# Mutations in a minibinder against a Kitasatospora YrhB domain-containing protein

Target, the YrhB domain-containing protein from Kitasatospora: MIDREYAARAAQEDLDRRYAGRIVVAGVEAHELVWIVFYQSAPDPQTGRPGPRLGGNGPYLVDRLDGGLHRVSPTSYVSGLWEADYRRRVRKLPVPEPVEELHPSLTVHTVRPA

Starting binder: MDKREEKLLKKLKKYIKEIKKTPPDDPKYSILLAAIQESKEELSDEYRDKFQEALEELKKKGDWVFFDFDDD

The predicted pose of the binder on its target:
């Protein structure tokens, strides 16, 4: 099983590639199928003050079984629409109810497969 | 008002309720703010303007930068 520390590292590696060390992991939550990884601006290295708050970004998801790295939009995360999509499309598991077809922007987006 | 807009308003009211319970230094605060911003753009002008006023009040709770993060 993939642990919390692996999930944080996987997300941090992608943040470092995309944002040159300006963005850091800020928290990890357990979910049924994934670790949900949150991030924020890195603190100022000279003063230790918090960096500015980010806008327009959604969390990473790290699969608890295979370690695959994914992302979801803010709206998909907050609405919970990502959950059935992840279950059906990423994990290939049955879903309890028929799932409406989602706009592509609300689906789970794979960053790095397992 | 049509059914689509009614659903959207219910979602936005829920998001507002949640963000009011969220500490401003919590990473989830900015995620909720982005969801409110994205969702309100689908509303009629009158409702969109009302939620924009609510957004401006929520933004006063900290220093913000809105990066344009492009996906690869």
């Amino acid at each position: 099983m993939i642990d919390r520390e692996y999930a944080a590292r996987a997300a941090q590696e992608d943040l470092d590639r995309r944002y040159a060390g300006r963005i850091v992991v800020a928290g990890v939550e357990a979910h049924e199928l994934v670790w949900i990884v949150f991030y924020q601006s890195a603190p100022d290295p000279q003063t230790g003050r918090p960096g500015p708050r980010l806008g327009g970004n959604g969390p990473y998801l790290v699969d608890r079984l295979d370690g695959g790295l994914h992302r979801v939009s803010p709206t998909s995360y907050v609405s919970g629409l990502w959950e059935a999509d992840y279950r059906r499309r990423v994990r290939k598991l049955p879903v309890p109810e028929p799932v409406e077809e989602l706009h592509p922007s609300l689906t789970v987006h794979t960053v790095r497969p397992a | 008002m049509d059914k689509r807009e009614e659903k959207l308003l219910k979602k936005l009211k829920k998001y507002i309720k949640e963000i009011k319970k969220t500490p401003p230094d919590d990473p989830k605060y900015s995620i909720l703010l982005a969801a409110i911003q994205e969702s309100k753009e689908e509303l009629s002008d009158e409702y969109r303007d009302k939620f924009q006023e609510a957004l401006e009040e929520l933004k006063k709770k900290g220093d913000w930068v809105f990066f344009d993060f492009d996906d690869d």

All structures and binding outcomes described here were predicted by computation, and none was measured in an assay.

## Round 1: proline 27 to asparagine, leucine 32 to methionine, tryptophan 64 to tyrosine

This variant scored far above the starting binder and became the parent sequence. On the binder's strand, Tyr64 lay against target Arg53 and Leu54, as tryptophan had. Loop residue Asn27 still met target Phe38, while Met32 in helix 2 only grazed target Val78. Elsewhere, binder Lys28 reached target Tyr77, and binder Phe69 gained contacts with target Tyr19 and Tyr39. No single mutation could be credited.

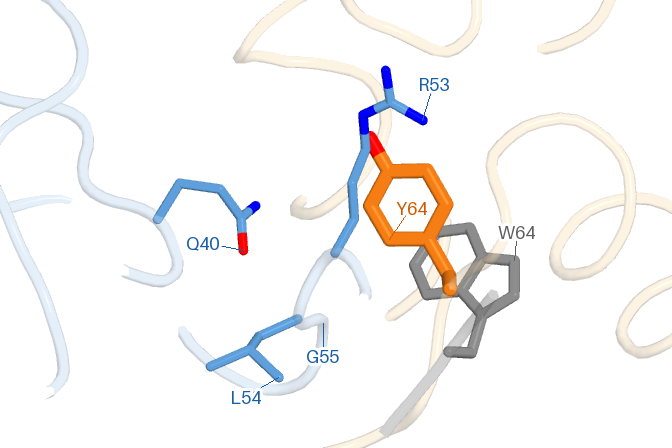
Tryptophan 64 to tyrosine beside target Arg53 and Leu54, with the old side chain gray, the new one orange and target residues blue. In every panel, a dashed line is a polar contact in that particular model; some don't hold up in repeat predictions, and the text doesn't count them.

## Round 2: asparagine 27 to proline, valine 65 to lysine, phenylalanine 66 to isoleucine

The result was a much poorer predicted binder than the parent sequence. Binder position 65 lost its backbone hydrogen bonds to target Arg53 and Gly55, and position 66 left target Gly55. Position 27 still touched target Phe38, so weakened strand pairing seemed the likelier cause.

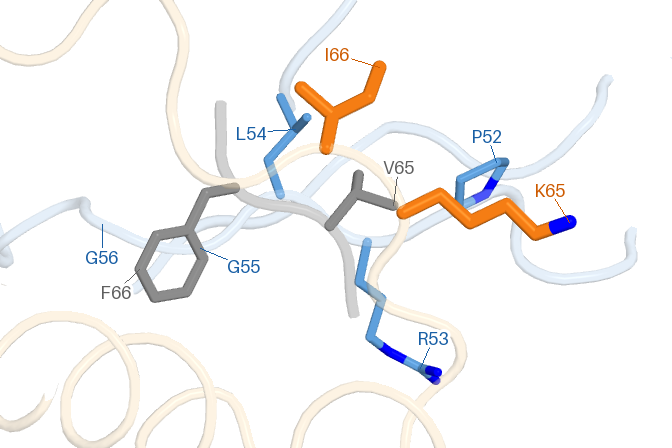
Valine 65 to lysine and phenylalanine 66 to isoleucine, with target Pro52 through Gly56.

## Round 3: aspartate 2 to serine, valine 65 to lysine, phenylalanine 69 to glutamate

These mutations scored below the parent sequence. In the binder's tail, Phe69 had nestled among target Tyr19, Tyr39 and Leu54 through Asn57, whereas glutamate made no lasting contact, probably because its charge suited this partly hydrophobic patch poorly. Binder Lys65 kept the strand pairing this time, and position 2 stayed off the interface.

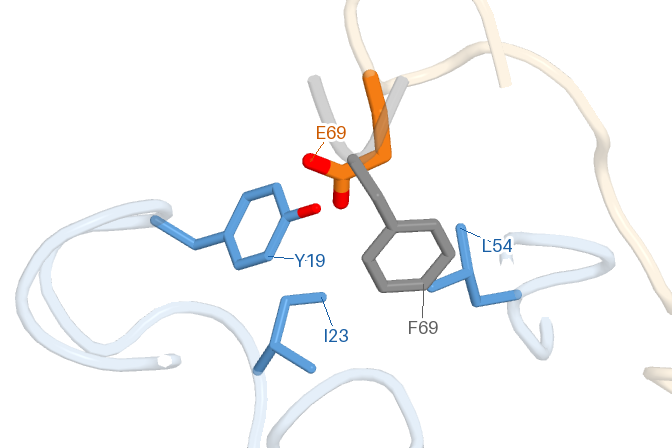
Phenylalanine 69 to glutamate near target Tyr19, Ile23 and Leu54, with the old binder superposed on the new pose.

## Round 4: alanine 34 to lysine, glycine 62 to glutamine

The pair gave a poorer predicted binder than the parent sequence. Lys34 in binder helix 2 still met target Gly56 and Pro74, but position 62 in helix 3 exchanged a backbone hydrogen bond to target Arg53 for packing. Binder Ser30 gained a hydrogen bond, while Phe67 and Phe69 in the tail lost theirs, suggesting that the added bulk disturbed the fit.

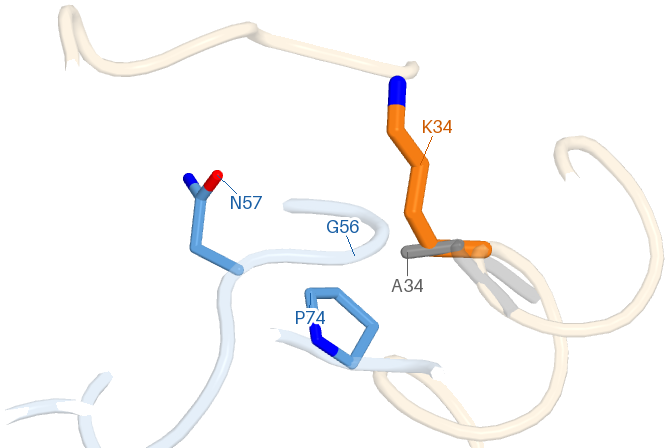
Alanine 34 to lysine, with target Gly56, Asn57 and Pro74.

## Round 5: tyrosine 64 to glutamate, valine 65 to alanine, aspartate 71 to glutamate

This design fell far below the parent sequence. The binder shifted, both mutated strand residues lost their hold on the target's Pro52 to Gly55 segment, and tail position 71 lost its faint contacts. Removing an aromatic ring and a strand-favoring valine together may have undermined the pairing.

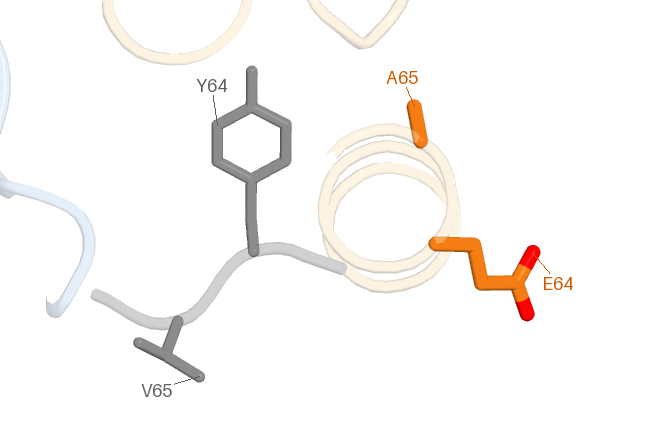
Valine 65 to alanine and tyrosine 64 to glutamate, with the old binder superposed on the new pose and no target residue near enough to draw.

## Round 6: aspartate 25 to threonine, alanine 34 to glycine

A better predicted binder resulted, and it became the parent sequence. Binder Gly34 only brushed target Gly56 and Pro74, where alanine had packed, and loop position 25 remained marginal. Binder Ser30 gained a backbone hydrogen bond with target Gly56, and the strand gained packing on target Gly55 and Gly56 as the tail lost contacts there. Removing the methyl group may have let helix 2 settle closer.

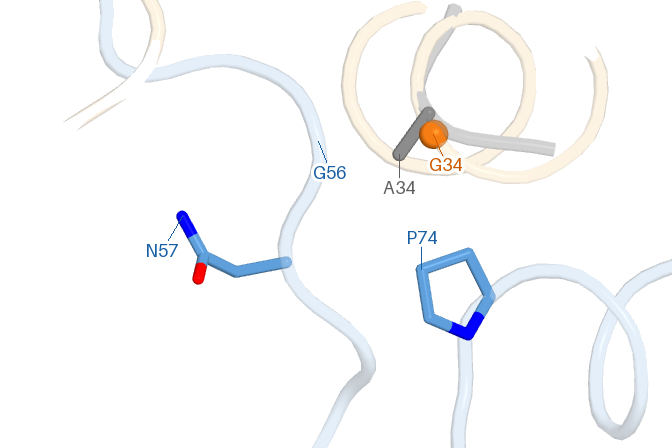
Alanine 34 to glycine, with target Gly56, Asn57 and Pro74.

## Round 7: tyrosine 15 to tryptophan, isoleucine 31 to proline, aspartate 72 to asparagine

The variant scored above the parent sequence, and all three mutations were carried forward. In binder helix 1, the larger Trp15 ring reached target Ser79 as well as Val78. Pro31, early in helix 2, kept target Pro74 and Tyr77 but gave up Phe38 and Pro59. Its neighbor Ser30 gained hydrogen bonds to the backbone of target Gly56 and Asn57, perhaps because proline, often tolerated in a helix's first turn, positioned it favorably. The binder's terminal Asn72 bonded to the backbone of target Arg18. The individual contributions could not be separated.

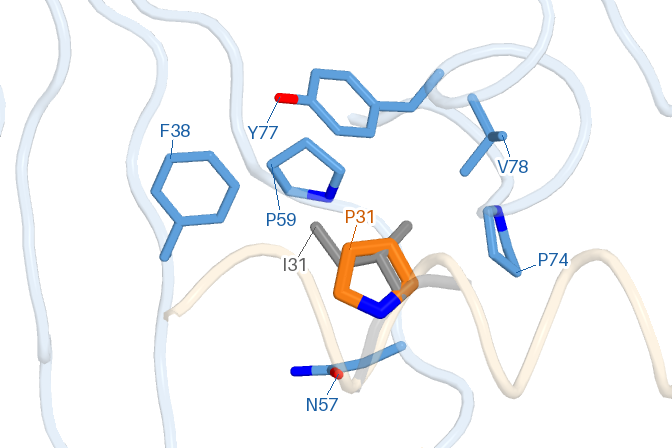
Isoleucine 31 to proline, with target Phe38, Pro59, Pro74 and Tyr77.

## Round 8: alanine 35 to valine, phenylalanine 69 to tryptophan

This was a far poorer predicted binder than the parent sequence, and it could not be placed reliably on the target. Ala35 in binder helix 2 had rested on target Thr75 and Val78, and Phe69 in the tail on the patch around target Tyr19. Either site may have lacked room for a larger side chain.

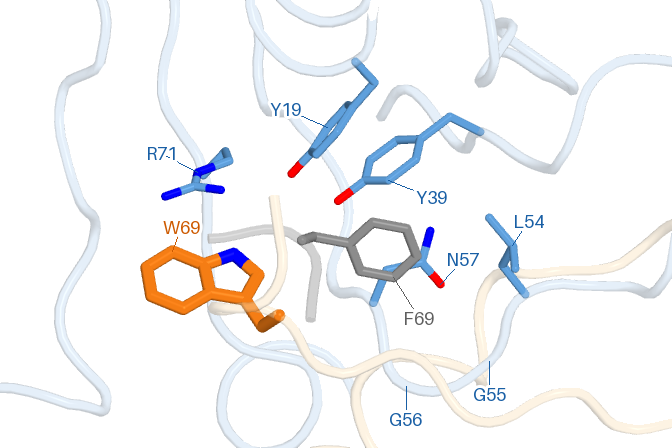
Phenylalanine 69 to tryptophan near target Tyr19, Tyr39 and Leu54, with the variant superposed on the earlier pose.

## Round 9: glycine 34 to valine, serine 39 to threonine, asparagine 72 to aspartate

The combination scored far below the parent sequence. Binder Val34 packed against target Gly55, Gly56 and Pro74, but binder Ser30 lost hydrogen bonds to target Gly56 and Asn57, as though valine had wedged the surfaces apart. In helix 2, position 39 lost its slight touch on target Thr75. A salt bridge from binder Asp72 to target Arg18 did not compensate.

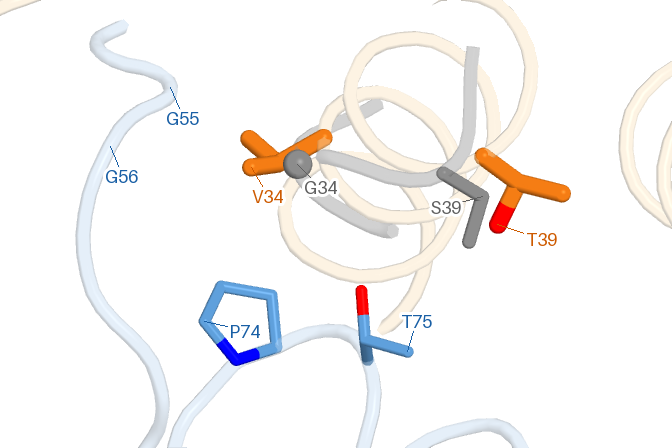
Glycine 34 to valine and serine 39 to threonine, with target Gly55, Gly56, Pro74 and Thr75.

## Round 10: proline 31 to tryptophan, glycine 34 to serine, glutamate 38 to asparagine

Predicted binding was much poorer than for the parent sequence, and no dependable pose emerged. All three helix 2 positions had faced target Pro74, and binder Glu38 had hydrogen-bonded to the side chain and backbone of target Thr75. Crowding and the shorter reach of asparagine were both plausible causes.

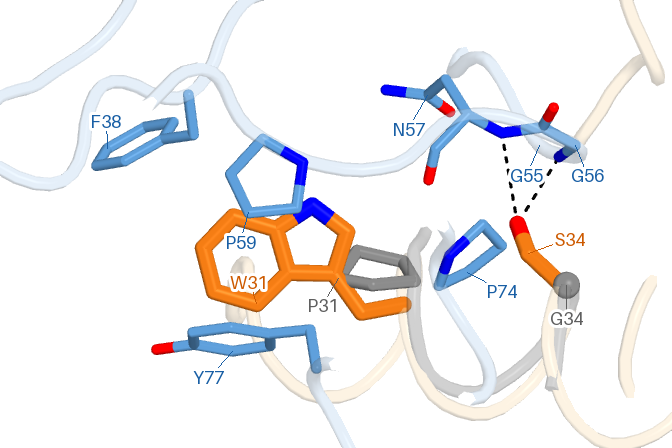
Proline 31 to tryptophan and glycine 34 to serine, with target Phe38, Gly56, Pro74 and Tyr77.

## Round 11: alanine 35 to serine, aspartate 63 to glutamate, phenylalanine 67 to tyrosine

The variant scored about level with the parent sequence, which was retained. Binder Ser35, still small, fitted against target Thr75 and Val78. Loop residue Glu63 kept the bond to target Arg53, which used only backbone atoms. Binder Tyr67 held target Leu54 but left Tyr19, and binder Phe69 lost some contacts, at no evident net cost.

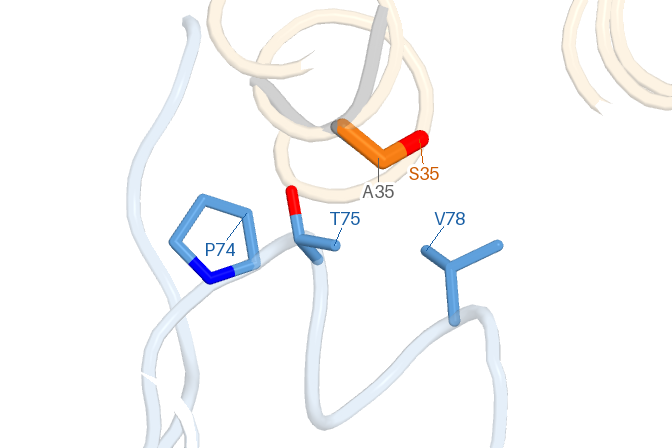
Alanine 35 to serine, with target Pro74, Thr75 and Val78.

## Round 12: lysine 28 to glutamine, serine 39 to histidine

These helix 2 mutations put the design far below the parent sequence. Binder Gln28 and His39 formed hydrogen bonds to target Tyr77 and Thr75, respectively. However, the lysine's salt bridge with target Glu29 and its packing on target Phe38 disappeared, along with contacts elsewhere. The new neutral bonds may have been an inadequate substitute for the charge pair.

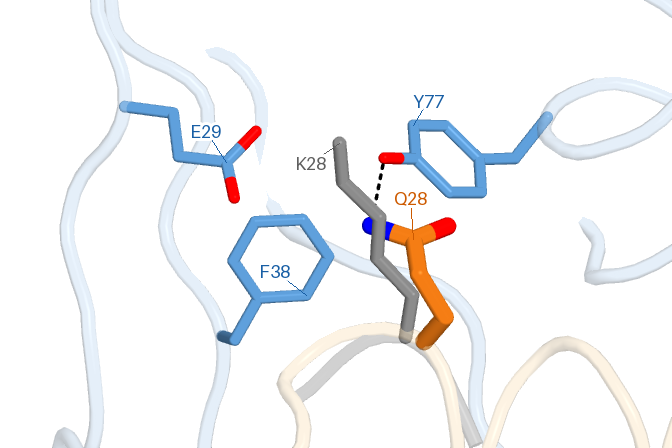
Lysine 28 to glutamine, with target Glu29, Phe38 and Tyr77.

## Round 13: leucine 9 to valine, valine 65 to lysine, phenylalanine 67 to aspartate

Predicted binding was essentially unchanged, and the parent sequence stayed. Binder Lys65 preserved the strand pairing, and position 9 in helix 1 lay off the interface. In the tail, Asp67 gave up packing on target Tyr19 and Leu54, while Phe69 left target Tyr39 and Asn57 and reached Ile23. The ring at position 67 thus appeared dispensable here.

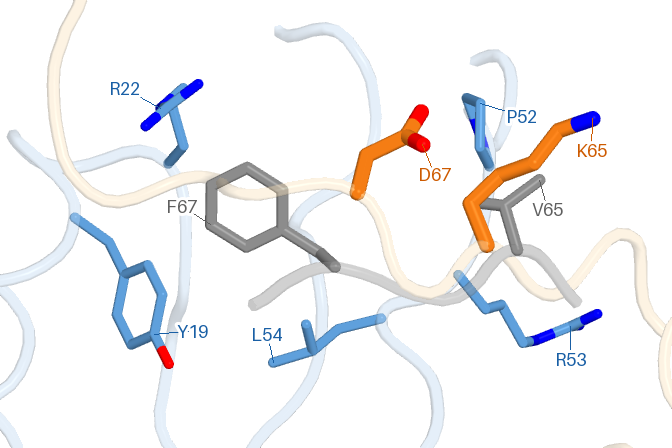
Valine 65 to lysine and phenylalanine 67 to aspartate, with target Tyr19, Pro52, Arg53 and Leu54.

## Round 14: proline 24 to glutamine, leucine 33 to valine, glycine 34 to isoleucine

The design scored far below the parent sequence, with no trustworthy placement. The original residues, in a binder loop and helix 2, had only skimmed the target, so lost contacts explained little. Branched side chains may have strained the helix or crowded target Gly56 and Pro74.

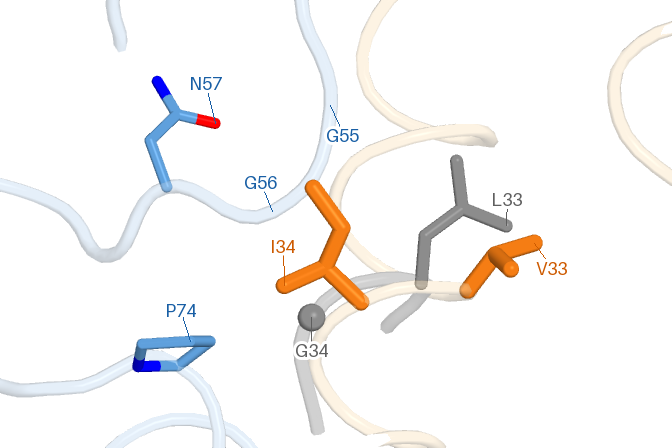
Glycine 34 to isoleucine and leucine 33 to valine near target Gly55, Gly56 and Pro74, with the variant superposed on the earlier pose.

## Round 15: leucine 33 to glycine, glycine 34 to serine, glutamate 38 to aspartate

Relative to the parent sequence, this was a much poorer predicted binder, and its pose was uncertain. Binder Asp38 kept glutamate's charge but may have been too short to bond to target Thr75. Glycine at position 33 could also have loosened helix 2, and serine added bulk opposite target Gly56.

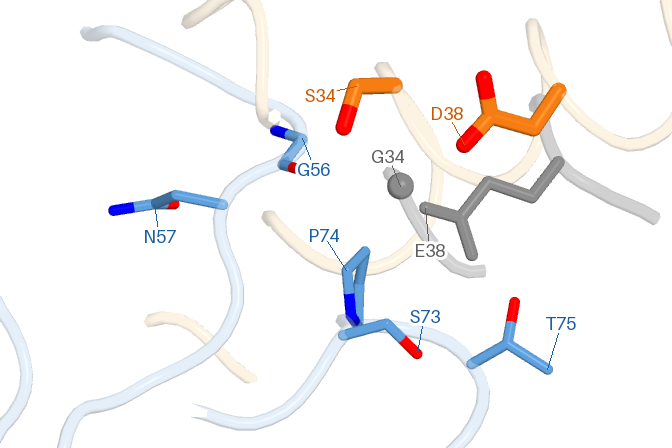
Glycine 34 to serine and glutamate 38 to aspartate near target Gly56, Pro74 and Thr75, with the variant superposed on the earlier pose.

## Round 16: tyrosine 64 to arginine, aspartate 70 to alanine

The pair scored below the parent sequence. Binder Arg64 kept the strand's packing and bonded to the backbone of target Leu54, but placed a positive charge beside target Arg53, which lost its bond to binder Gly62. Repulsion was a likely cause, although tail position 70 also lost faint contacts with target Tyr19 and Arg71.

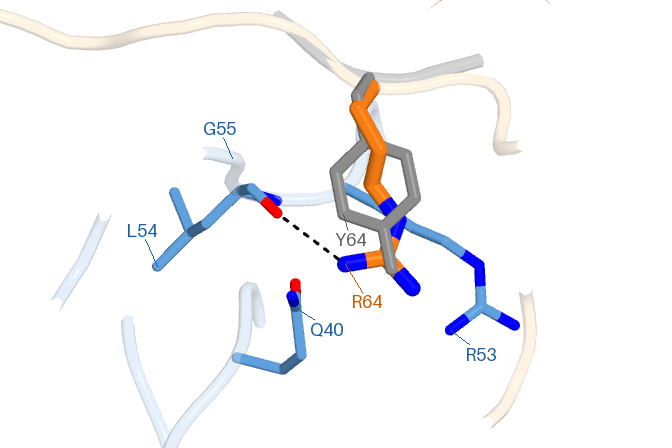
Tyrosine 64 to arginine, with target Gln40, Arg53, Leu54 and Gly55.

## Round 17: tryptophan 15 to phenylalanine, glutamate 38 to leucine, valine 65 to lysine

These mutations made a poorer predicted binder than the parent sequence. Binder Leu38 still touched target Pro74, but its nonpolar side chain could not hydrogen-bond to target Thr75. The smaller Phe15 in helix 1 no longer reached target Ser79, and binder Phe69 also lost contacts. Binder Lys65 kept the strand pairing, so those other losses probably mattered more.

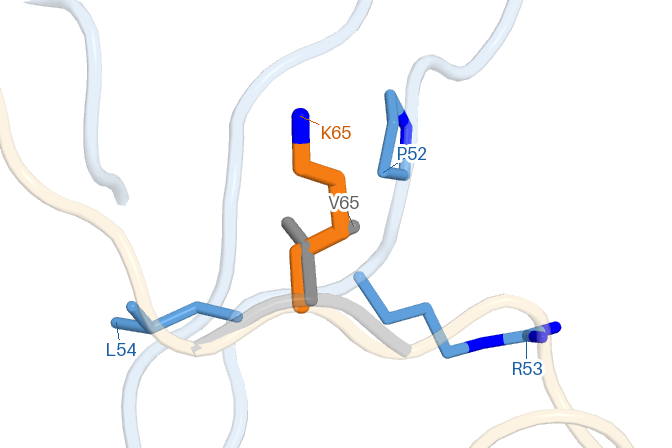
Valine 65 to lysine, with target Pro52, Arg53 and Leu54.

## Final design and target preferences

The best design came from round 7 and carried the mutations of rounds 1, 6 and 7. It scored far above the starting binder, and its interface was predicted with confidence.

Final sequence: MDKREEKLLKKLKKWIKEIKKTPPTDNKYSPMLGAIQESKEELSDEYRDKFQEALEELKKKGDYVFFDFDDN

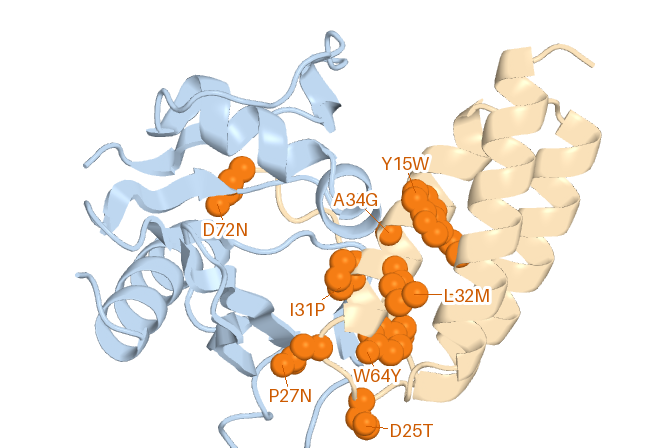
The final complex, with the target pale blue, the binder pale orange and side chains that differ from the start as orange spheres.

The predictions favored a binder whose residues 63 to 66 ran along target Arg53 to Gly55, held by backbone hydrogen bonds, with an uncharged aromatic at position 64. In the tail, they favored phenylalanine at 69, against target Tyr19, Tyr39 and Leu54. Binder positions 63 and 67 were more permissive, as was 65 when the pairing survived.

In binder helix 2, the preferred residues were lysine at 28 for target Glu29, serine at 30 for the target's loop backbone, and glutamate at 38 for target Thr75. The face toward target Pro74 to Val78 was best kept compact, with proline at 31, glycine at 34 and a small residue at 35, and with tryptophan at 15 covering target Val78 and Ser79.

The predictions disfavored variants with bulk at binder position 34, a charge at 64, a shorter or nonpolar side chain at 38, or a replacement for Lys28 or Phe69. Because mutations were always made in groups, each of these preferences remained an inference.